# Mutating a minibinder against an RCK C-terminal domain-containing protein

The target is an RCK C-terminal domain-containing protein from Actinomycetota.

Target sequence: MPVVRETKLPGVGVRHDFTTEEGRDVGVLVYRDGRREIVAYNTDDPDACTTMVTLTSNDTQTMSELLGTSQVTESVGAVLHEIEGLGIEWLTVHTGSPAISTSIGDGAYRTRTGSSIVAVVRDDSTIPAPGPEFVFEEDDVIVAVGTLEGLAALHDLLAAS

Starting binder: RSRLERLLKKMIRVLQKLRRNFNEETKKKGKEFLEEIEEEIEEAAEEIGDEEDEEIYEIIKILYRIIRKILSQ

The two are predicted to dock like this:
Amino acid sequence: MPVVRETKLPGVGVRHDFTTEEGRDVGVLVYRDGRREIVAYNTDDPDACTTMVTLTSNDTQTMSELLGTSQVTESVGAVLHEIEGLGIEWLTVHTGSPAISTSIGDGAYRTRTGSSIVAVVRDDSTIPAPGPEFVFEEDDVIVAVGTLEGLAALHDLLAAS
Amino acid sequence: RSRLERLLKKMIRVLQKLRRNFNEETKKKGKEFLEEIEEEIEEAAEEIGDEEDEEIYEIIKILYRIIRKILSQ
Repeated sequence: MPVVRETKLPGVGVRHDFTTEEGRDVGVLVYRDGRREIVAYNTDDPDACTTMVTLTSNDTQTMSELLGTSQVTESVGAVLHEIEGLGIEWLTVHTGSPAISTSIGDGAYRTRTGSSIVAVVRDDSTIPAPGPEFVFEEDDVIVAVGTLEGLAALHDLLAAS
Repeated sequence: RSRLERLLKKMIRVLQKLRRNFNEETKKKGKEFLEEIEEEIEEAAEEIGDEEDEEIYEIIKILYRIIRKILSQ
């Protein structure tokens, strides 16, 4: 069983990392609401990571079945930390997202969710405080601040197809 | 406007580093960052010129609280 590293991220969740037998670092970030992100790390820059996929609790169940019965693990299930009512999320604009080619102004994400889009990460660049004319593209990573409920609503809007 | 956006960018990058690796080194750098920018945040309040500046400033205050809470662990 590989050594699994656990990092608690107050206000966000818990991240578990391990190194595969091929030498690649892989991480799983477990959010307070039960969502998980699978991330990979750049071998040339250990500070650079890419979200590979975001899984709901139901998706996690399906993935576990597809990968086989989980080994004995102390994986943190839906461990939720009570934070000051606000959190921050990195949300990827995936293929097929209705947000693609839509401006922030037309999407009205803050009005619809109560969450604020504070930055967009595109091509390893961080674009702070994007204006209402900013148009999302596939693979953009949206950095948003809001309540747990608001961030979940934003996630759902970005994922709806 | 540009001062507020630079400050916001710095705070997002610190949050990204803490999200990626939460250890004694990143905690120390995060605490140094908070001490360094506290006065800059207060000074930025004097440069708020319109509604968009106010929105950015409110976000900066929220991020400051989030970072501070993360580092208090």

All structures here are computed, and every effect on binding is judged from those predicted complexes, not measured.

## Helix 3 and the middle of helix 1

Is K69Y affinity-enhancing, affinity-reducing or affinity-neutral?

Affinity-neutral, by prediction. Near the end of binder helix 3, K69 rests against target E84. Tyrosine instead lies against the target's nonpolar V76, V79, L80 and I83, and the binder shifts. Such a patch should suit an aromatic ring, yet no gain follows, so the starting design remains the reference, the best so far.

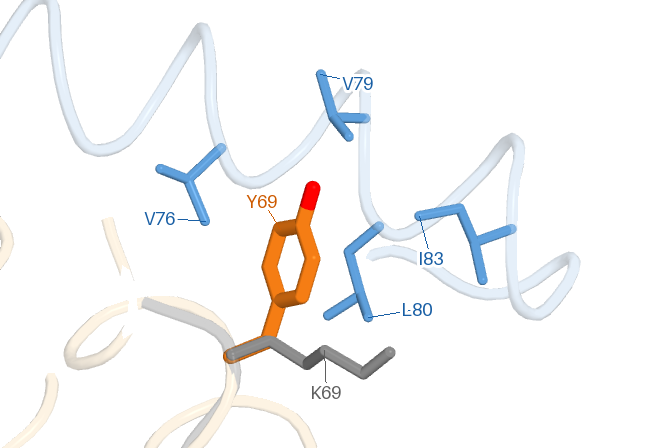
K69Y beside target V76, V79, L80 and I83, with the old side chain gray, the new one orange and target residues blue. These views use one predicted model apiece and draw its polar contacts as dashes; the text goes by what most predictions agree on, which may be fewer bonds.

How does L63Q with I66K compare with the reference?

It probably underperforms. In binder helix 3, L63 grazes target I88 and V145, while I66 has no consistent partner. The variant cannot be placed reliably on the target. Polar side chains may be unwelcome near this greasy surface, though either mutation could be responsible.

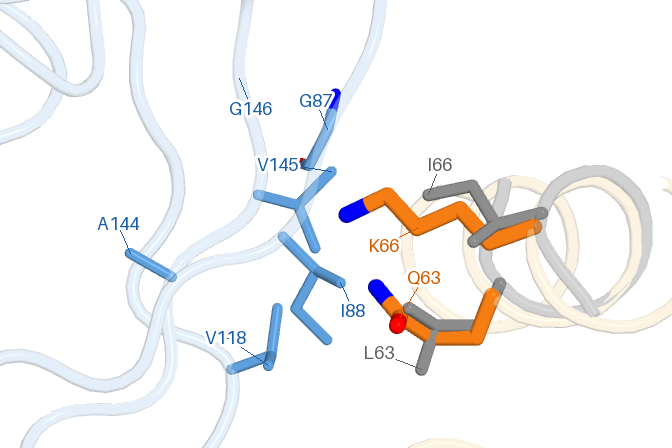
L63Q and I66K near target I88, V118 and V145.

What is the expected effect of I12L with Q73I?

They are expected to diminish binding. I12, in binder helix 1, sits against target V143, and Q73, at the binder's tail, makes no lasting contact. The variant's position is uncertain. Leucine branches differently from isoleucine and might fit less well, but its effect is not isolated.

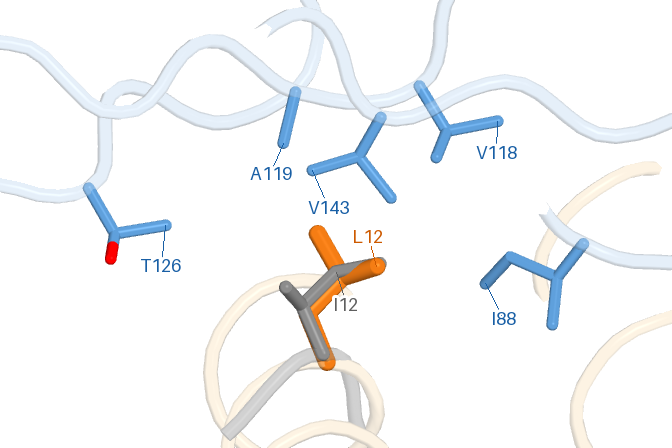
I12L near target V118, A119 and V143.

## Helix 1 and the surface from P128 to W90

Does K9L make a weaker or stronger partner for the target?

Stronger, the prediction suggests. K9, in binder helix 1, leans on target P128, whereas leucine covers both T126 and P128. The binder shifts, and its K69 picks up target I83. Leucine probably suits the proline ring and threonine methyl group better than a flexible, charged chain does. K9L is carried into the new reference.

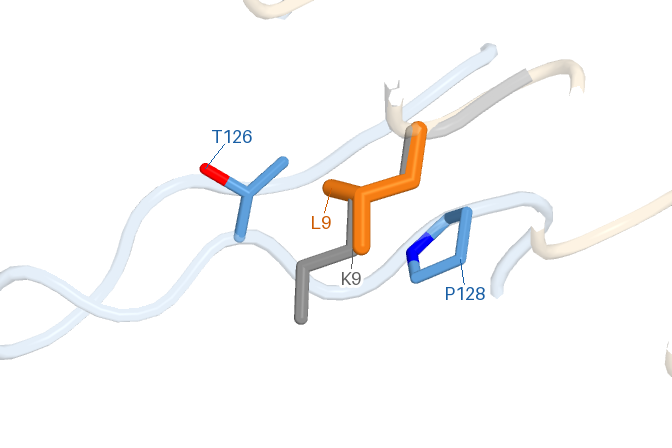
K9L against target T126 and P128.

Is I12W with K69F beneficial, detrimental or neutral?

Strongly detrimental in the model. In the reference, binder I12 nestles against target V118 and A119, and binder K69 against target V79 and I83. With both aromatics, no dependable binding arrangement emerges. Tryptophan may be too bulky for its site, although K69F could contribute.

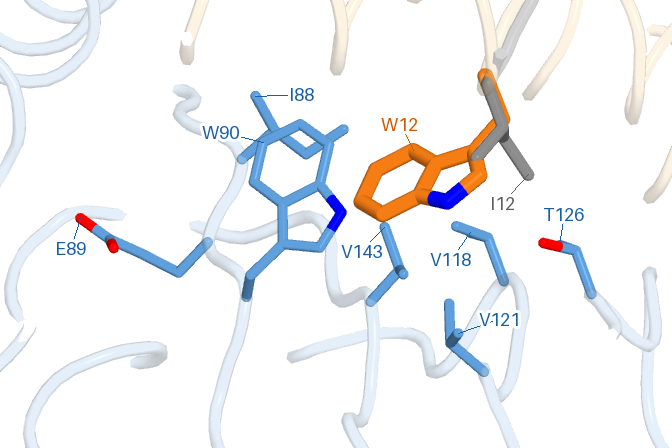
I12W among target I88, W90, V118 and V143.

Does R19H leave affinity intact?

No, predicted affinity drops sharply. R19, in binder helix 1, lies against target W90, and with histidine the complex no longer has a trustworthy pose. Arginine's long chain and flat, charged tip can lie along a tryptophan ring, an arrangement that the shorter, mostly uncharged histidine probably cannot reproduce.

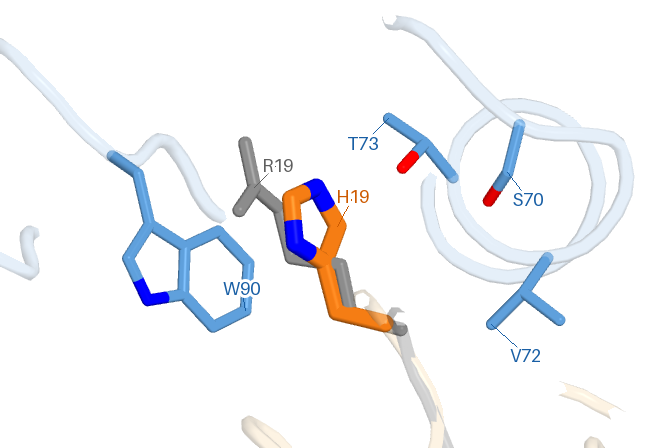
R19H near target V72 and W90.

Which category fits L8F with R65I: affinity-enhancing, affinity-reducing or affinity-neutral?

Affinity-reducing, as computed. In binder helix 1, L8 touches target P128 and A129, while phenylalanine touches A119 and P128. In helix 3, R65I trades a salt bridge with target E84 for nonpolar contact with V79 and L80.

The binder moves. Its I66 reaches target V145, and its K69 hydrogen-bonds to the backbone of target L86. However, binder E55 loses its salt bridge with target R110, and binder I56 and I62 leave target A129 and L86, respectively. These losses may outweigh the gains.

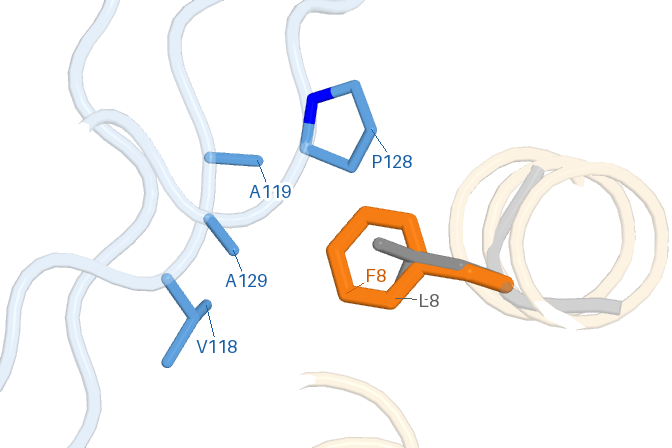
L8F near target V118, A119, P128 and A129.

How does L8F with N21E measure up to the reference?

It probably underperforms by a wide margin. Binder L8 rests on target P128 and A129, whereas N21, in the loop after helix 1, has no stable partner. The variant yields no reliable pose. Two setbacks involving L8F suggest that the ring is too large here, but neither tests it alone.

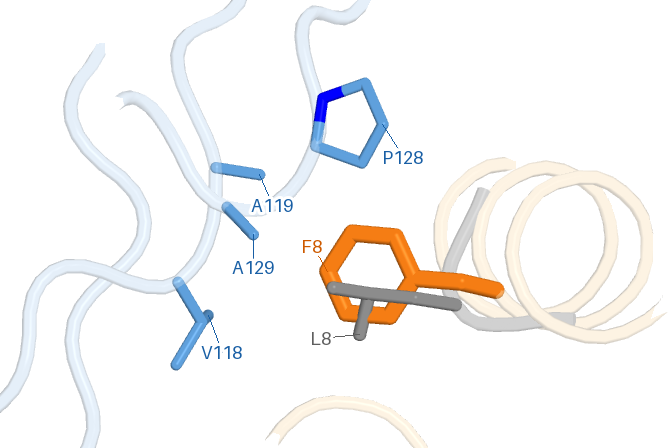
L8F beside target P128 and A129.

What should E5Y with R19Y do to binding?

They are expected to diminish it. In binder helix 1, E5 only brushes target P128 and A129, while R19 lies on target W90. With the two tyrosines, the binder's placement becomes doubtful. As with R19H, a ring may be a poor substitute for arginine, though E5Y clouds the comparison.

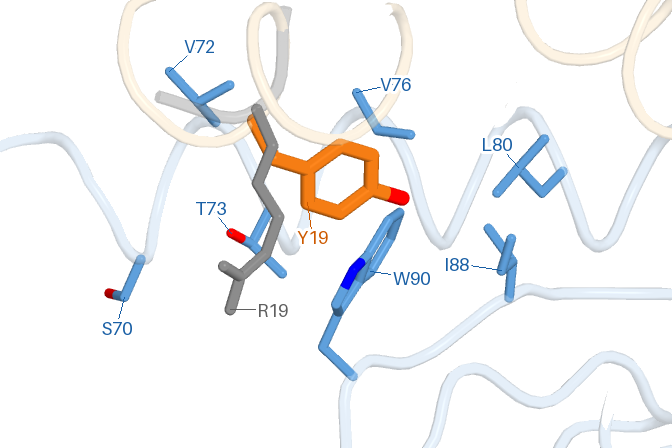
R19Y near target V72, V76 and W90.

## Helix 3 and the binder's loops

Is the variant with F22L and I66V a weaker or stronger partner?

Weaker, it appears from the model. Binder loop residue F22 touches target V72, and I66 in helix 3 touches target L80. Neither replacement keeps a consistent contact. Both remain hydrophobic but are smaller, so they may simply fall short of the target.

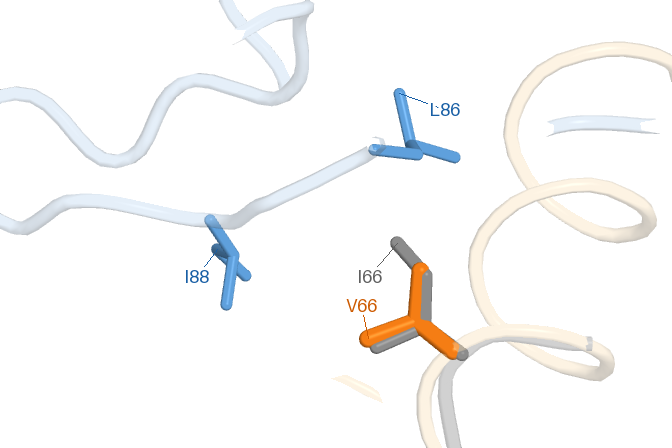
I66V near target L86 and I88.

Which label suits E52F with I59N: beneficial, detrimental or neutral?

Highly beneficial, by prediction. In binder helix 3, E52 has no regular partner, but phenylalanine settles onto target A129 and G131. Those small loop residues plausibly leave room for a ring to lie flat. At binder position 59, asparagine keeps isoleucine's contact with target V118. The credit cannot be divided, and both mutations join the reference.

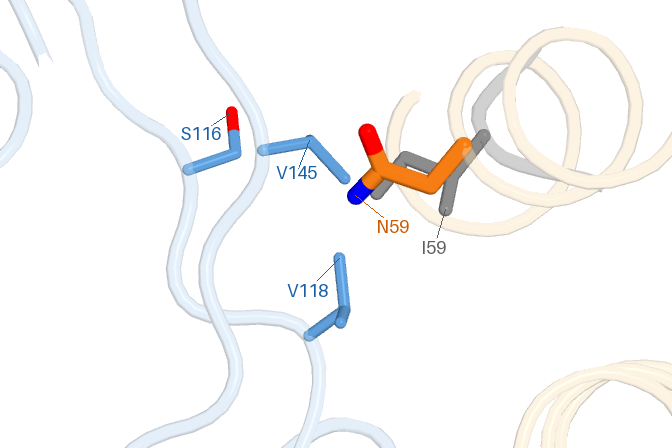
I59N beside target S116, V118 and V145.

Does affinity survive E47D with N59D?

Yes, predicted affinity is about the same. Position 47, in binder helix 2, stays clear of the target with either acid. Binder D59 keeps asparagine's contact with target V118 and hydrogen-bonds to target S116. A small polar side chain seems acceptable here, with or without charge. The reference is unchanged.

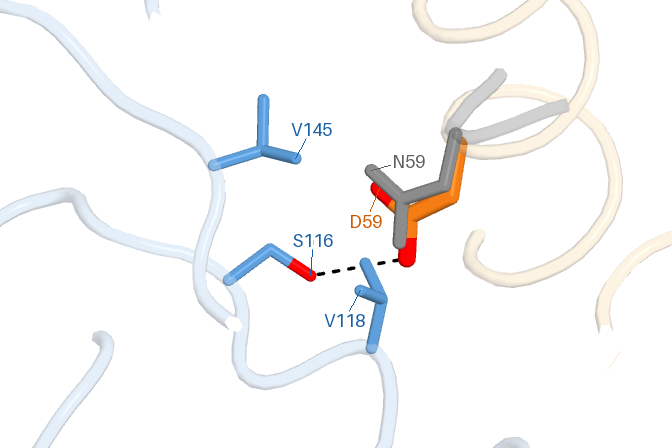
N59D beside target S116 and V118.

Would you class R1M as affinity-enhancing, affinity-reducing or affinity-neutral?

Affinity-neutral, as modelled. At the binder's N-terminus, arginine has no lasting contact, while methionine reaches target P128. Binder F22 gains target V72, but binder F52 loses target A129. These changes may cancel, or a contact from a mobile chain end may count for little. R1M is not kept.

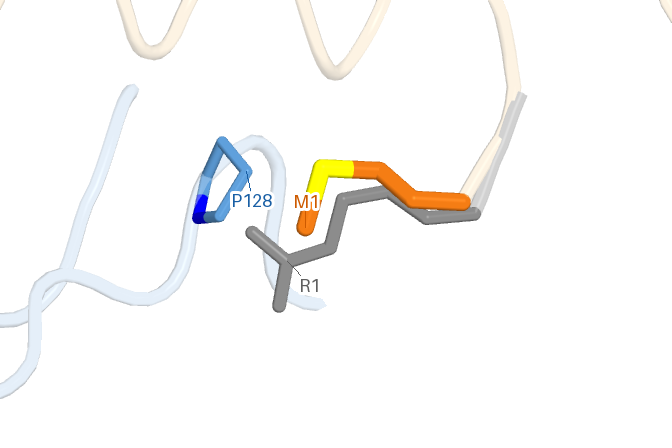
R1M next to target P128.

## Helices 1 and 3 around P128, R110 and E82

How does L8T with I70T fare against the reference?

It probably outperforms it. Binder T8 keeps leucine's contact with target P128 but gives up A129. Near the end of helix 3, I70 rests on target V76, whereas threonine only skims V79. Binder I62 gains target V145, while binder I12 and F52 lose target V118 and A129, respectively.

The contacts do not readily explain the gain, though smaller side chains may let the helices seat better. Both mutations enter the reference.

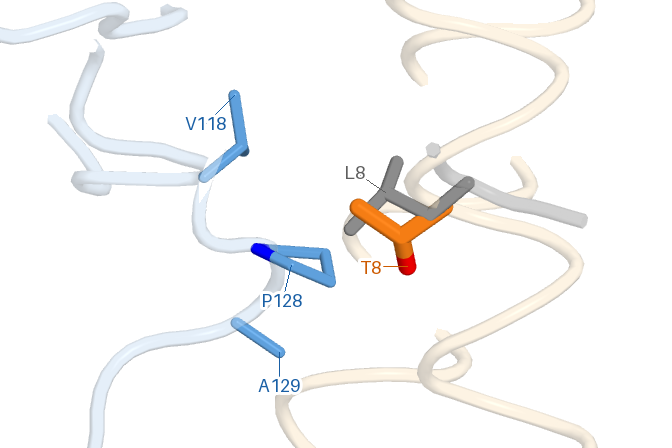
L8T near target V118, P128 and A129.

What effect on binding is expected from L9H with K69Y?

They are expected to diminish binding. Binder H9 touches target T126 and P128, as leucine does. Binder Y69 exchanges lysine's contact with target E82 for H81 and I83, and binder I66 loses target G87. The more polar histidine may suit its patch less well, or lysine may be missed beside the acidic E82.

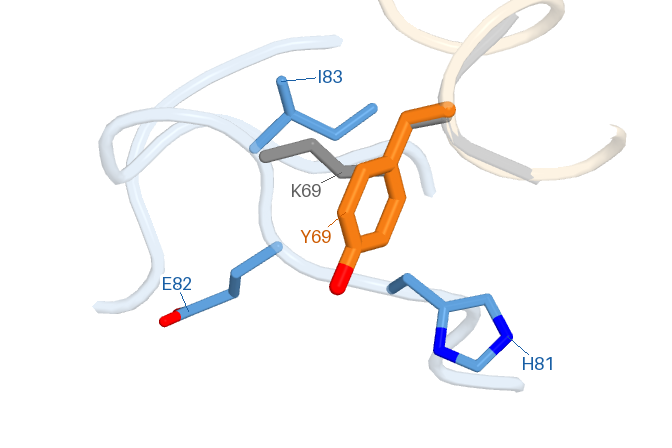
K69Y near target H81, E82 and I83.

Do F22M and L63G give a weaker or stronger partner?

A weaker one, the model indicates. Binder F22 has no steady partner in this reference, and methionine reaches target V72. Glycine removes binder L63's light contact with target I88 and V145. Binder I12 gains target V118, T126 and V143, while binder I66 loses target G87. Glycine tends to destabilise helices, which could offset the added contacts, but it is not tested alone.

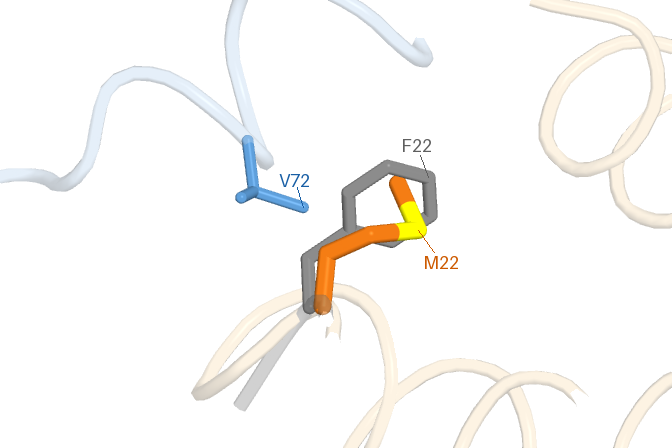
F22M next to target V72.

Should T8Q be called beneficial, detrimental or neutral?

Severely detrimental, as computed. Binder T8 sits against target P128, whereas glutamine hydrogen-bonds to the backbone of target V118. Binder I12, L15 and F52 gain target V118, I88 and A129, respectively, but binder L9 also comes off P128. The longer polar chain may disturb helix 1's fit on that proline, at a cost the new contacts do not repay.

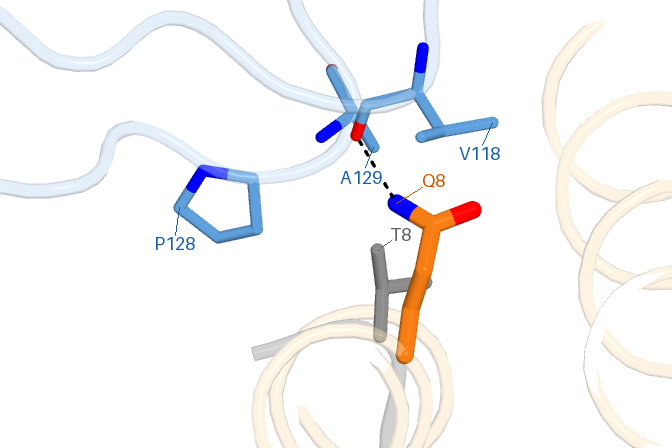
T8Q near target V118, P128 and A129.

Do L9V and E55I leave affinity intact?

No, modelled affinity drops. Binder V9 still touches target T126 and P128. In binder helix 3, I55 stays against target R110 but cannot form glutamate's salt bridge. Binder E5 and F52 gain target P128 and A129, respectively. The missing charge pair is a likely cause, though the shorter valine may also matter.

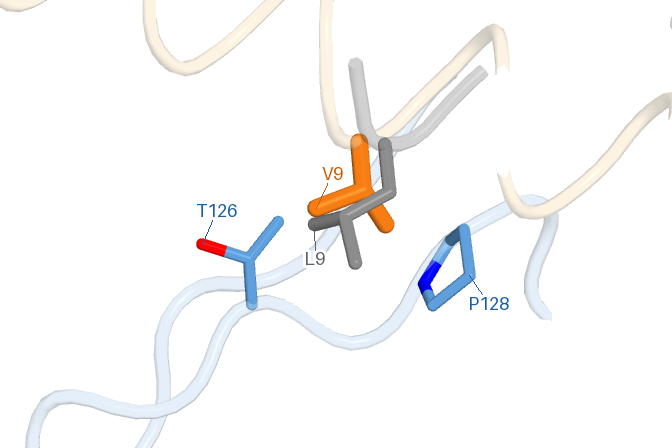
L9V against target T126 and P128.

Is L18V with K69Y affinity-enhancing, affinity-reducing or affinity-neutral?

Affinity-reducing, by prediction. Position 18, in binder helix 1, makes no sustained target contact with either residue. Binder Y69 touches target I83 in place of lysine's E82. Valine might weaken the binder's own helix, or tyrosine might suit this pose less than the starting one. The contacts cannot decide between these explanations.

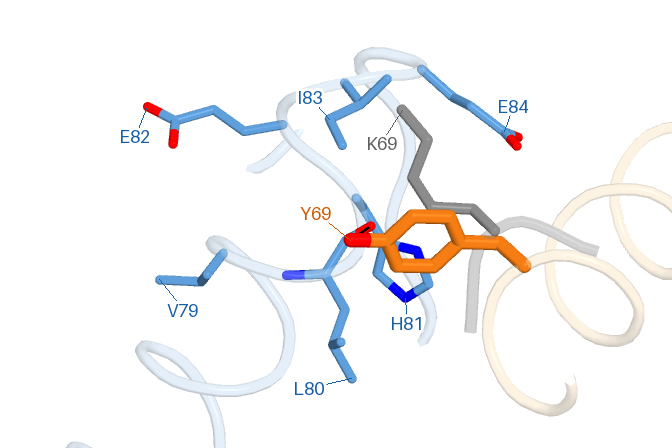
K69Y near target V79, E82 and I83.

## What this target wants from a binder

The best design carries L8T, K9L, E52F, I59N and I70T. It is predicted to bind far better than the starting design, and its interface is modelled with confidence.

Final binder: RSRLERLTLKMIRVLQKLRRNFNEETKKKGKEFLEEIEEEIEEAAEEIGDEFDEEIYENIKILYRIIRKTLSQ

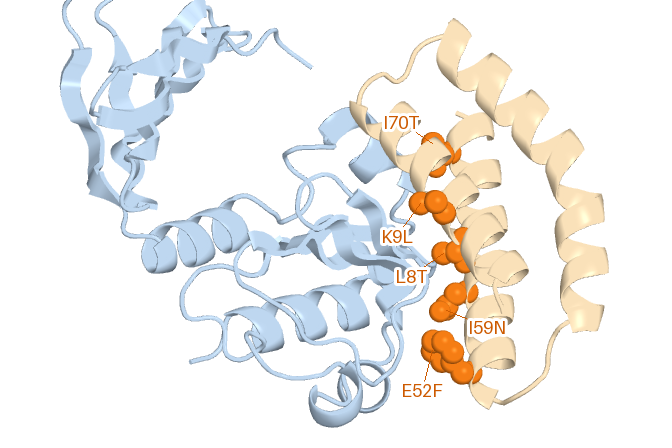
The final complex, with the target pale blue, the binder pale orange and side chains that differ from the start as orange spheres.

On binder helix 1, the predictions favor a compact threonine at position 8 against target P128, and leucine at 9 across target T126 and P128. Binder L15, Q16 and R19 gather on target W90, where arginine fares better than either ring tried at 19.

On binder helix 3, they favor phenylalanine at 52 over target G131, glutamate at 55 paired with target R110, and a small polar residue at 59. In the final model, N59 touches target V118 and hydrogen-bonds to S116. Hydrophobic residues fill out the face: binder I56 meets target A129, I62 meets L86 and V145, and I66 meets G87, I88 and V145. Binder K69 rests by target E82, and aromatics there bring no predicted gain.

The clearest mutations to avoid are R19H and T8Q, each tested alone. Paired mutations also argue, less firmly, against large rings at binder positions 8 and 12, polar or smaller residues at 63 and 66, and removing the charge at 55. Throughout, an added contact is no guarantee of better predicted binding.